Designing a minibinder against a bacterial DUF3455 domain-containing protein

The target is a bacterial DUF3455 domain-containing protein, with the sequence: MLSFPATAKGVQIYECRVKKDTTAQYEWVLRAPEADLFDGRGKRIGRHYGGPTWESSDGSKVIGEVKGSEPSTDAKAIPWLLLQAKTHDGNGIFSRVNIIQRLETVGGKPPAEGCDQSGSGKEVRVPYTAVYYFYASKP

The starting minibinder is: NLEEEIRELFKIAERLAKDDPSLREFVDSLKDLVYSNPLDDDEMEEVIEQLKRLVIFLRAALNRRGGGDDDDDDFEEAA

Structure prediction before any mutation:
């Protein structure tokens, strides 16, 4: 088994929408991340976007599915996640990734305000960082 | 030895996850991954560190389970 980290630096993108089962309550709904991925030496090795998808500079991709969540040690940061790989594309470092963890999160939570009737449809981009740990099977 | 430590950490993780089907499935998948191929000593040390992080995660999840914590509706597929 191969295990490797990547630091994500980017944004969580939220859209203000009316809350389901209500007529007047609004909430920020996460639409997608948009982040660059860096290795332990600071080299950009890929990007992270909706799906959730991690894509390497080598063209390989993995799409995950959230299996667990736990609040970060920083209450103002997005939660830590456990994910399983759902689909793969291309051939490269992500092709054999089966397990993904999001840890060491900073920021990324939606604003406390600004999502109401007058803000319906508004999009905000909230800075975040995290460390993703990938676990891959060996060939 | 490293192999024994991995086995003990998985026993702990399995116990901590036993009452949460999604977390148990995650632990089972990681166990299958770890045992799918032989590991050298460096790889085993990496697995041990990741299992320790997982155990910390699972202990925190178990401690919150007794509260009125519902489904996390902030979990969309856009993580």
């Amino acid at each position: 088994m191969l295990s490797f980290p990547a630091t994500a630096k980017g944004v969580q993108i939220y859209e203000c929408r009316v809350k389901k089962d209500t007529t007047a309550q609004y909430e920020w709904v996460l639409r997608a991340p948009e982040a660059d991925l860096f290795d332990g030496r600071g080299k950009r090795i890929g990007r992270h976007y909706g799906g959730p998808t991690w894509e390497s500079s080598d063209g390989s991709k993995v799409i995950g599915e959230v299996k667990g969540s736990e609040p970060s040690t920083d209450a103002k940061a997005i939660p830590w996640l456990l994910l399983q790989a759902k689909t793969h594309d291309g051939n490269g470092i992500f092709s054999r990734v089966n397990i993904i963890q999001r840890l060491e999160t900073v920021g990324g939570k939606p604003p406390a305000e600004g999502c109401d009737q007058s803000g319906s449809g508004k999009e905000v981009r909230v800075p975040y960082t995290a460390v993703y740990y990938f676990y891959a099977s060996k060939p | 030895n490293l192999e024994e430590e991995i086995r003990e950490l998985f026993k702990i993780a399995e116990r901590l996850a036993k009452d949460d089907p999604s977390l148990r499935e995650f632990v089972d998948s990681l166990k299958d991954l770890v045992y799918s191929n032989p590991l050298d000593d460096d790889e085993m040390e990496e697995v041990i560190e990741q299992l320790k992080r997982l155990v910390i995660f699972l202990r925190a999840a178990l401690n919150r389970r007794g509260g009125g914590d519902d489904d996390d509706d902030d979990f969309e597929e856009a993580a």

All structures and effects on binding described here come from computation, not from experiment.

Round 1 introduces F75I, which is predicted to be neutral. F75, in the binder's tail, has no stable contact with the target, and isoleucine only grazes target V66 and S69. Neither hydrophobic side chain seems to contribute much, and the starting sequence remains the working design.

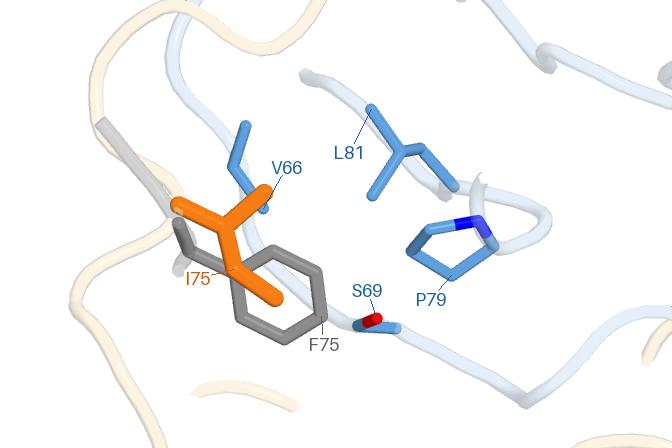
F75I near target V66, S69, P79 and L81, with the old side chain in gray, the new one in orange and target residues in blue. Here and below, any dashes link polar atoms that lie close in one sampled model; the discussion ignores those that don't recur across predictions.

Round 2 combines L33M, N37S, L39I and E77D, and the variant ranks level with the working design. In helix 2, methionine keeps leucine's contacts with target N98, I99 and Y135, exchanging M1 and S137 for A136. The loop residues S37 and I39 loosen their contacts with target K138 and M1, respectively, while position 77 stays peripheral. None of the four is kept.

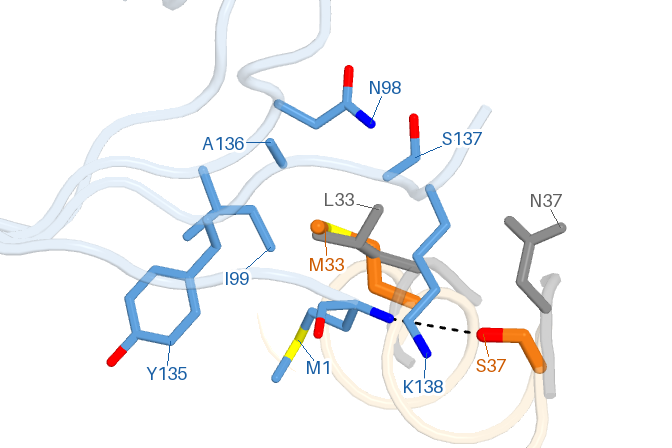
L33M and N37S with target M1, N98, I99 and Y135 through K138.

In round 3, S22K and F26A together are predicted to strengthen binding. Both lie in helix 2. Lysine rests against target K67, which serine hardly reached, while alanine keeps the phenylalanine's contact with target L82 and trades I99 for K67. Elsewhere, binder N37 gains a hydrogen bond to the target K138 backbone, and binder S29 loses one to target Q84. Removing the bulky ring may let the helix settle differently, though the two effects cannot be separated. Both mutations enter the working design.

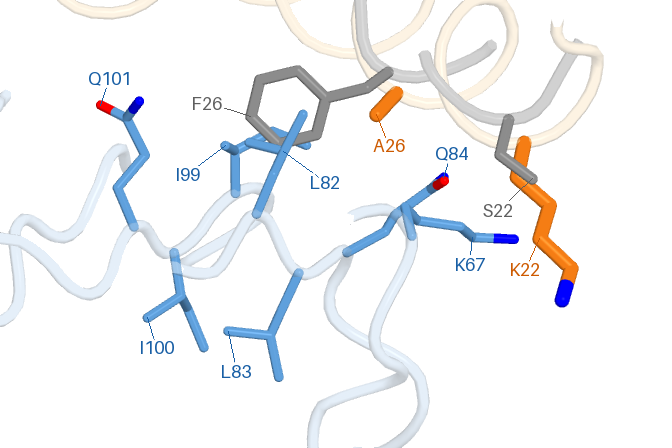
F26A and S22K beside target K67, L82, Q84 and I99.

Round 4 pairs K22E with L54H and scores far below the working design. K22 lay against target K67, and L54 in helix 3 against target L82, but the variant cannot be placed reliably on the target. Glutamate might seem a natural partner for K67; any such benefit could be outweighed by putting polar histidine into a hydrophobic contact. Either mutation may be responsible, and both are discarded.

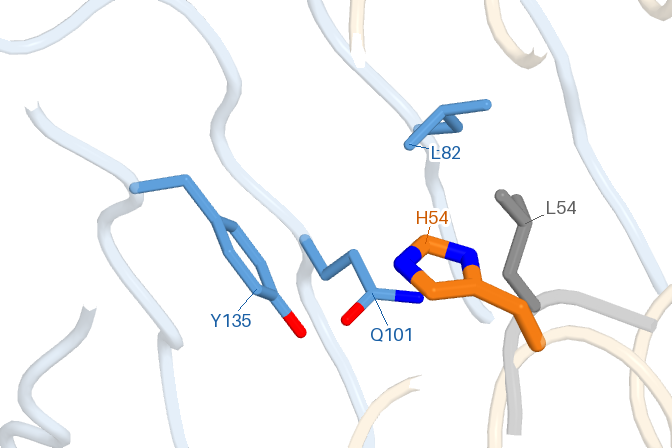
L54H with target L82, Q101 and Y135.

Round 5 makes E46D, with no appreciable predicted effect. Glutamate in helix 3 leans against target S3, which aspartate, one methylene shorter, only brushes. Binder V47 meanwhile picks up a contact with target L2. The S3 contact appears to matter little, and E46 stays.

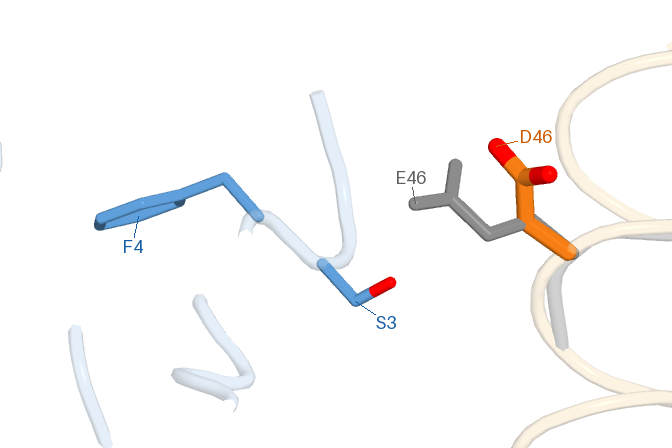
E46D next to target S3 and F4.

The mutations of round 6, N37Q and A61S, give a predicted gain. Glutamine preserves the asparagine's hydrogen bond to the target K138 backbone, although it leaves M1. In helix 3, A61 already makes a backbone hydrogen bond to target E70, and serine adds a side-chain bond to the same residue. A hydroxyl suits this acidic neighbor, but binder E43 also gains contact with target K138, so the source of the gain is uncertain. The pair is carried forward.

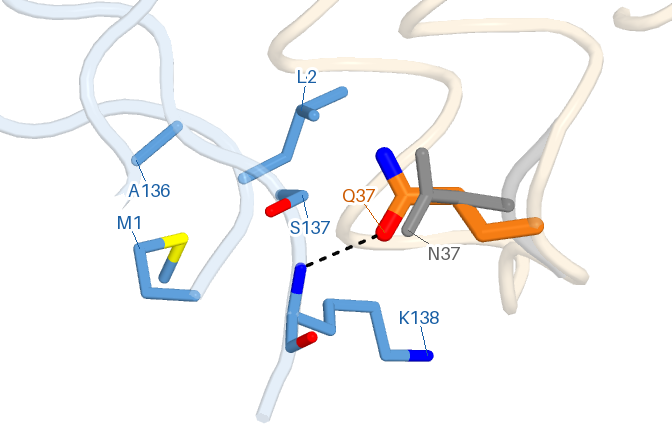
N37Q among target M1, L2, A136, S137 and K138.

Round 7 tests A60R, which ranks better. Alanine in helix 3 touches target E70, whereas arginine extends to lie against target W80 and hydrogen-bond to the backbone of P71. A long side chain ending in a flat, positive group is well suited to an aromatic ring and a backbone carbonyl, which probably explains the improvement. R60 joins the working design.

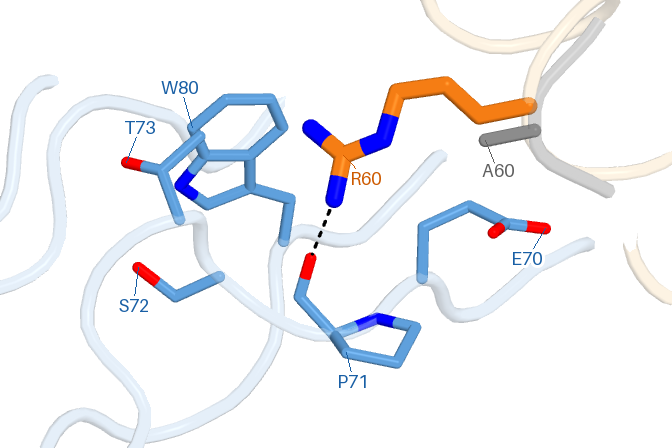
A60R with target E70, P71, T73 and W80.

In round 8, D32K and E76K leave predicted binding essentially unchanged. Neither position, one in helix 2 and one in the tail, engages the target consistently before or after. Even charge reversal seems to count for little at these sites, and the mutations are dropped.

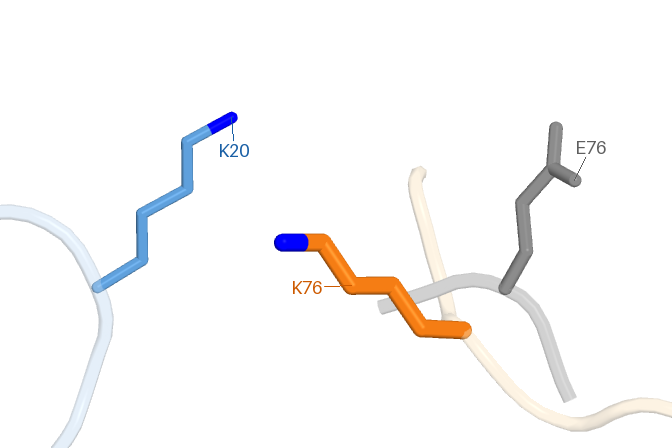
E76K and target K20.

Round 9 brings E77G, and the variant scores about the same as the working design. The tail glutamate skims target L30, V66 and L81, while glycine skims L30, P79 and R102. Such light, shifting contacts suggest a tail with no fixed seat. E77 is retained.

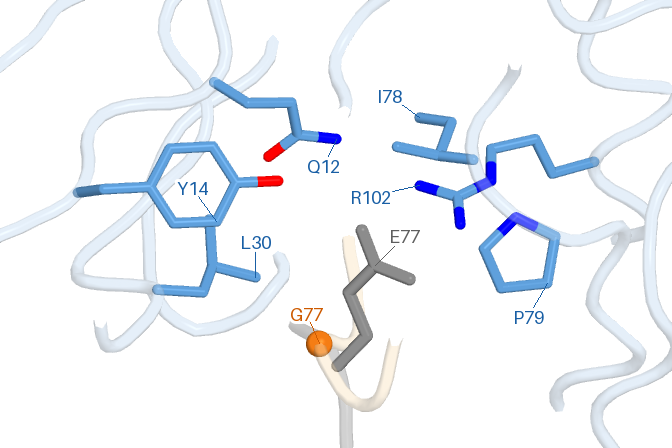
E77G in the vicinity of target L30, P79 and R102.

S29M, in round 10, is predicted to be deleterious. Serine in helix 2 hydrogen-bonds to target N98. Methionine spreads over target Q84, N98 and I99 but cannot make that bond, and binder L30 loses its contact with target I99. Two backbone hydrogen bonds from binder A79 also disappear. In this setting, the added surface apparently fails to repay what is lost, so serine stays.

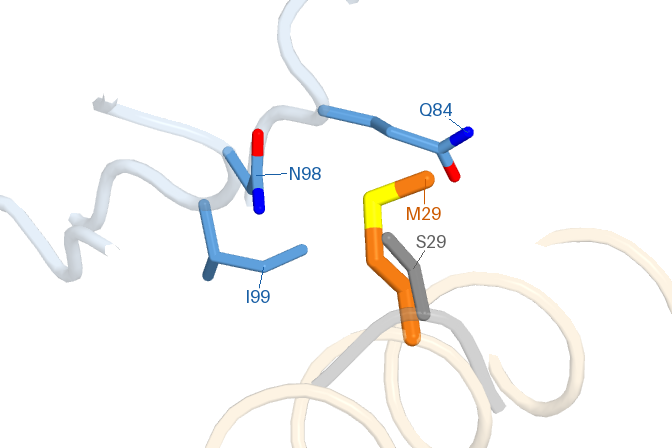
S29M facing target Q84, N98 and I99.

Round 11 groups S29M with Q50L, R53I and E77G, and the result ranks worse. M29 again gives up the bond to target N98. In helix 3, L50 contacts target Y133 and Y135 but lacks the glutamine's hydrogen bond to Y135, and I53 keeps the arginine's contact with target L103 but not Y133. G77 remains marginal. Polar groups may be useful beside these tyrosines, although S29M alone already gave a predicted loss. The set is rejected.

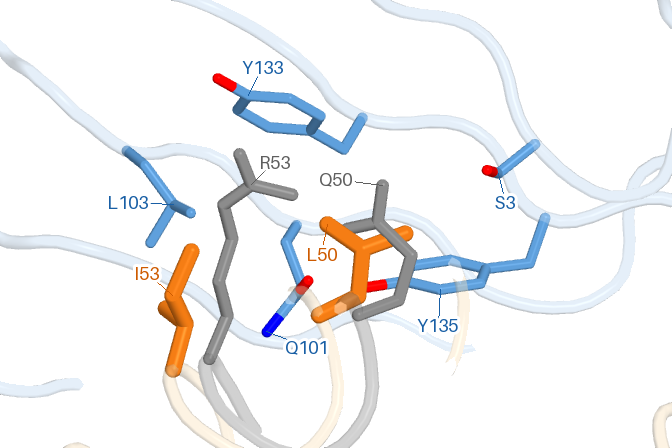
Q50L and R53I with target L103, Y133 and Y135.

Round 12 introduces R24K, P38E, D71T and A78P, which together score above the working design. Positions 24 and 71 have no lasting target contact in either form. E38 keeps the proline's backbone hydrogen bond to target K138, and position 78 merely shifts a glancing contact from target P33 to L30. The contacts do not explain the gain, but all four mutations are adopted.

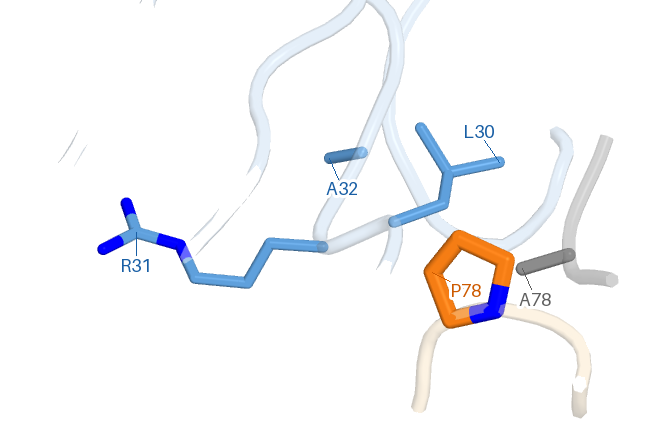
A78P near target L30, R31 and A32, with the old binder superimposed on the new pose.

Round 13 tries S29H and produces a large predicted loss. Histidine sits against target Q84 and I99, and the serine's hydrogen bond to N98 is gone. Methionine also lost that bond but still touched N98, so the rigid, polar ring may fit this site less well than a flexible chain. The working design keeps S29.

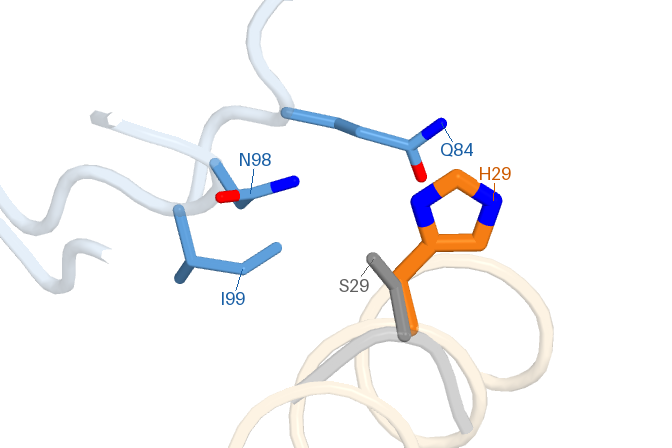
S29H facing target Q84, N98 and I99.

In round 14, Q37E and E43N are predicted to weaken binding sharply. E37 still hydrogen-bonds to the target K138 backbone and adds a bond to that of M1, but no longer lies along K138. In helix 3, N43 replaces the glutamate's salt bridge to K138 with an ordinary hydrogen bond, and binder L39 loses target L2. The missing charge pair, or a new charge close to the target backbone, could be the cost. Neither mutation is kept.

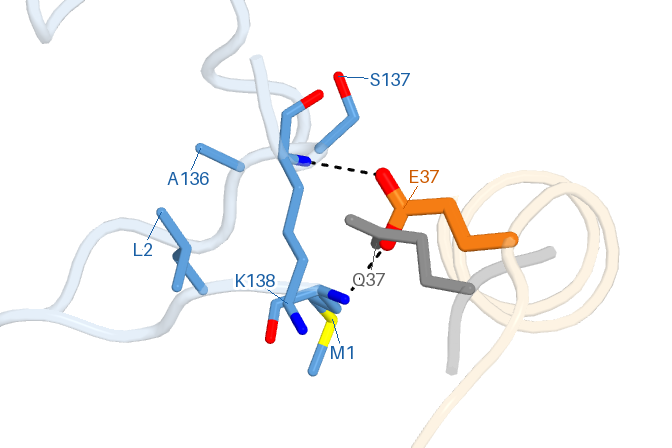
Q37E among target M1, L2, A136, S137 and K138.

Round 15 makes F57N, which ranks far worse. From helix 3, the phenylalanine covers a broad patch formed by target G68, S69, E70, W80, L81 and L82. Asparagine reaches only E70 and W80. New hydrogen bonds from binder E46 to target S3 and binder R53 to target Y133 do not compensate. The aromatic ring appears to be a hydrophobic anchor, and it stays.

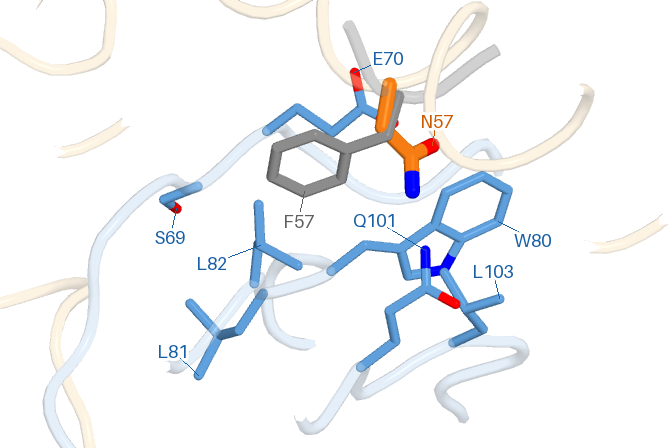
F57N with target S69, E70, W80, L81 and L82.

Round 16 combines A26E, L33K and Q50L, for a severe predicted loss. Beforehand, A26 contacts target K67 and L82, L33 nestles among target L2, N98 and Y135 through S137, and Q50 meets target Y133 and Y135. Afterward, no dependable binding arrangement emerges. Burying charges at positions 26 and 33 is a plausible cause, though no single mutation can be blamed. All are discarded.

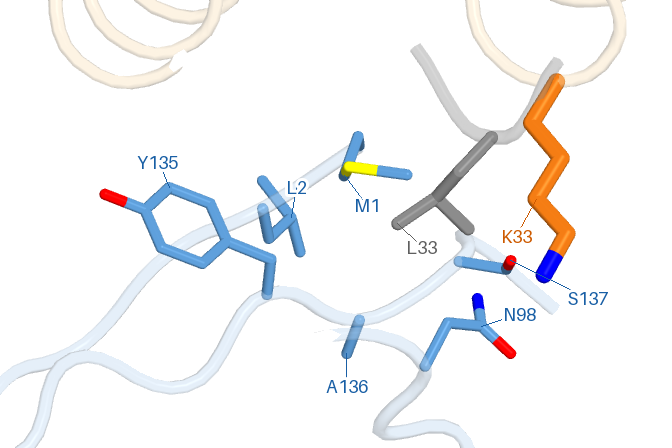
L33K with target M1, L2, N98 and Y135 through S137.

V47L, in round 17, is predicted to be beneficial. Valine in helix 3 contacts target L2, while the longer leucine reaches target M1 and Y135. It may fill the space between the target's N-terminus and that tyrosine more fully, and leucine also favors helices more than valine does. Binder F75 gains contacts with target V66, G68 and S69 as well. L47 is carried forward.

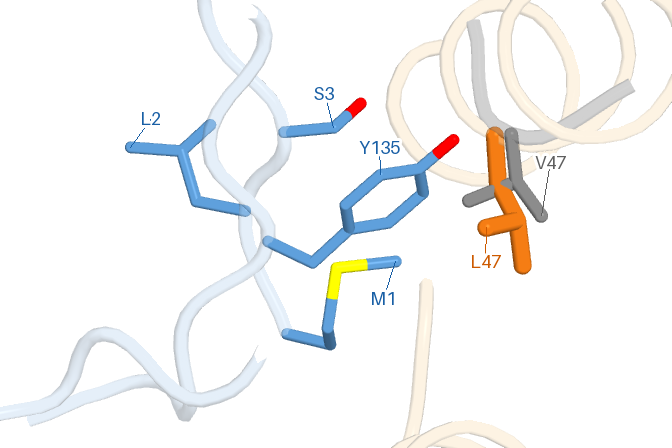
V47L with target M1, L2, S3 and Y135.

Round 18 applies L2E, S29M and L39V, and the variant ranks better. Binder position 2, in helix 1, stays clear of the target. M29 again trades the N98 hydrogen bond for contact with target Q84, N98 and I99, and position 39 moves from target M1 to L2. Binder L33 gains target I99, and binder Q37 bonds to the target A136 backbone. Because S29M alone ranked worse earlier, either its companions outweigh its cost or the altered background accommodates it. All three are kept.

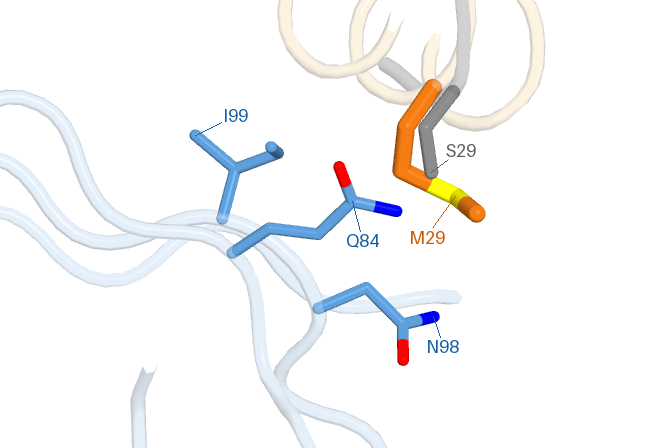
S29M beside target Q84, N98 and I99.

This variant is the best design overall, ranking far above the start with a confidently predicted interface. Its sequence is: NEEEEIRELFKIAERLAKDDPKLKEAVDMLKDLVYSQEVDDDEMEELIEQLKRLVIFLRRSLNRRGGGDDTDDDFEEPA

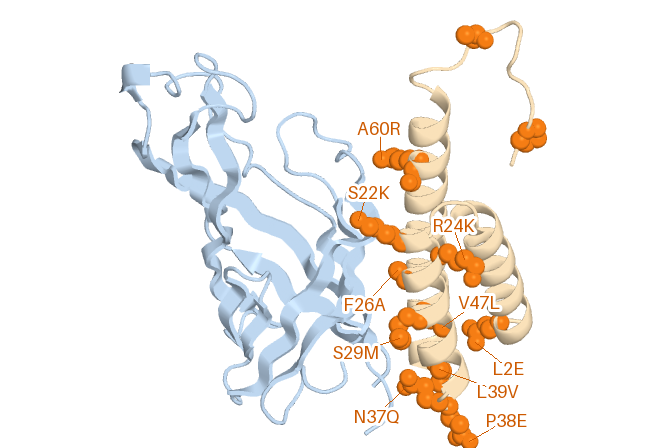
The final complex, with the target in pale blue, the binder in pale orange and side chains that differ from the start as orange spheres.

The predictions favor a binder that lays two helices across the target's strands, with nonpolar side chains at the center. The clearest requirement is a large hydrophobic group at binder position 57, where phenylalanine covers target G68 to E70 and W80 to L82. Binder L30 and L33 cover target Y135, with L33 also meeting I99, while V34, V39 and L47 gather around target L2. Small A26 beside target L82 is favored in combination with K22 at target K67.

Around this core, the predictions favor polar residues matched to their neighbors: arginine at binder position 60 against target W80, S61 and R64 bonding to target E70, and Q37 and E43 bonding to the backbone near the target's ends. Binder Q50 and R53 meet the target's tyrosines, and R53 forms a salt bridge with target E104. Position 29 accepts serine or, depending on context, methionine.

The changes to avoid, on these predictions, are a small polar residue at 57, histidine at 29 and the pairing of Q37E with E43N. Charged or polar replacements at 26, 33 and 54 are also suspect, although they were tested only in combinations. Mutations confined to the tail offer little predicted benefit.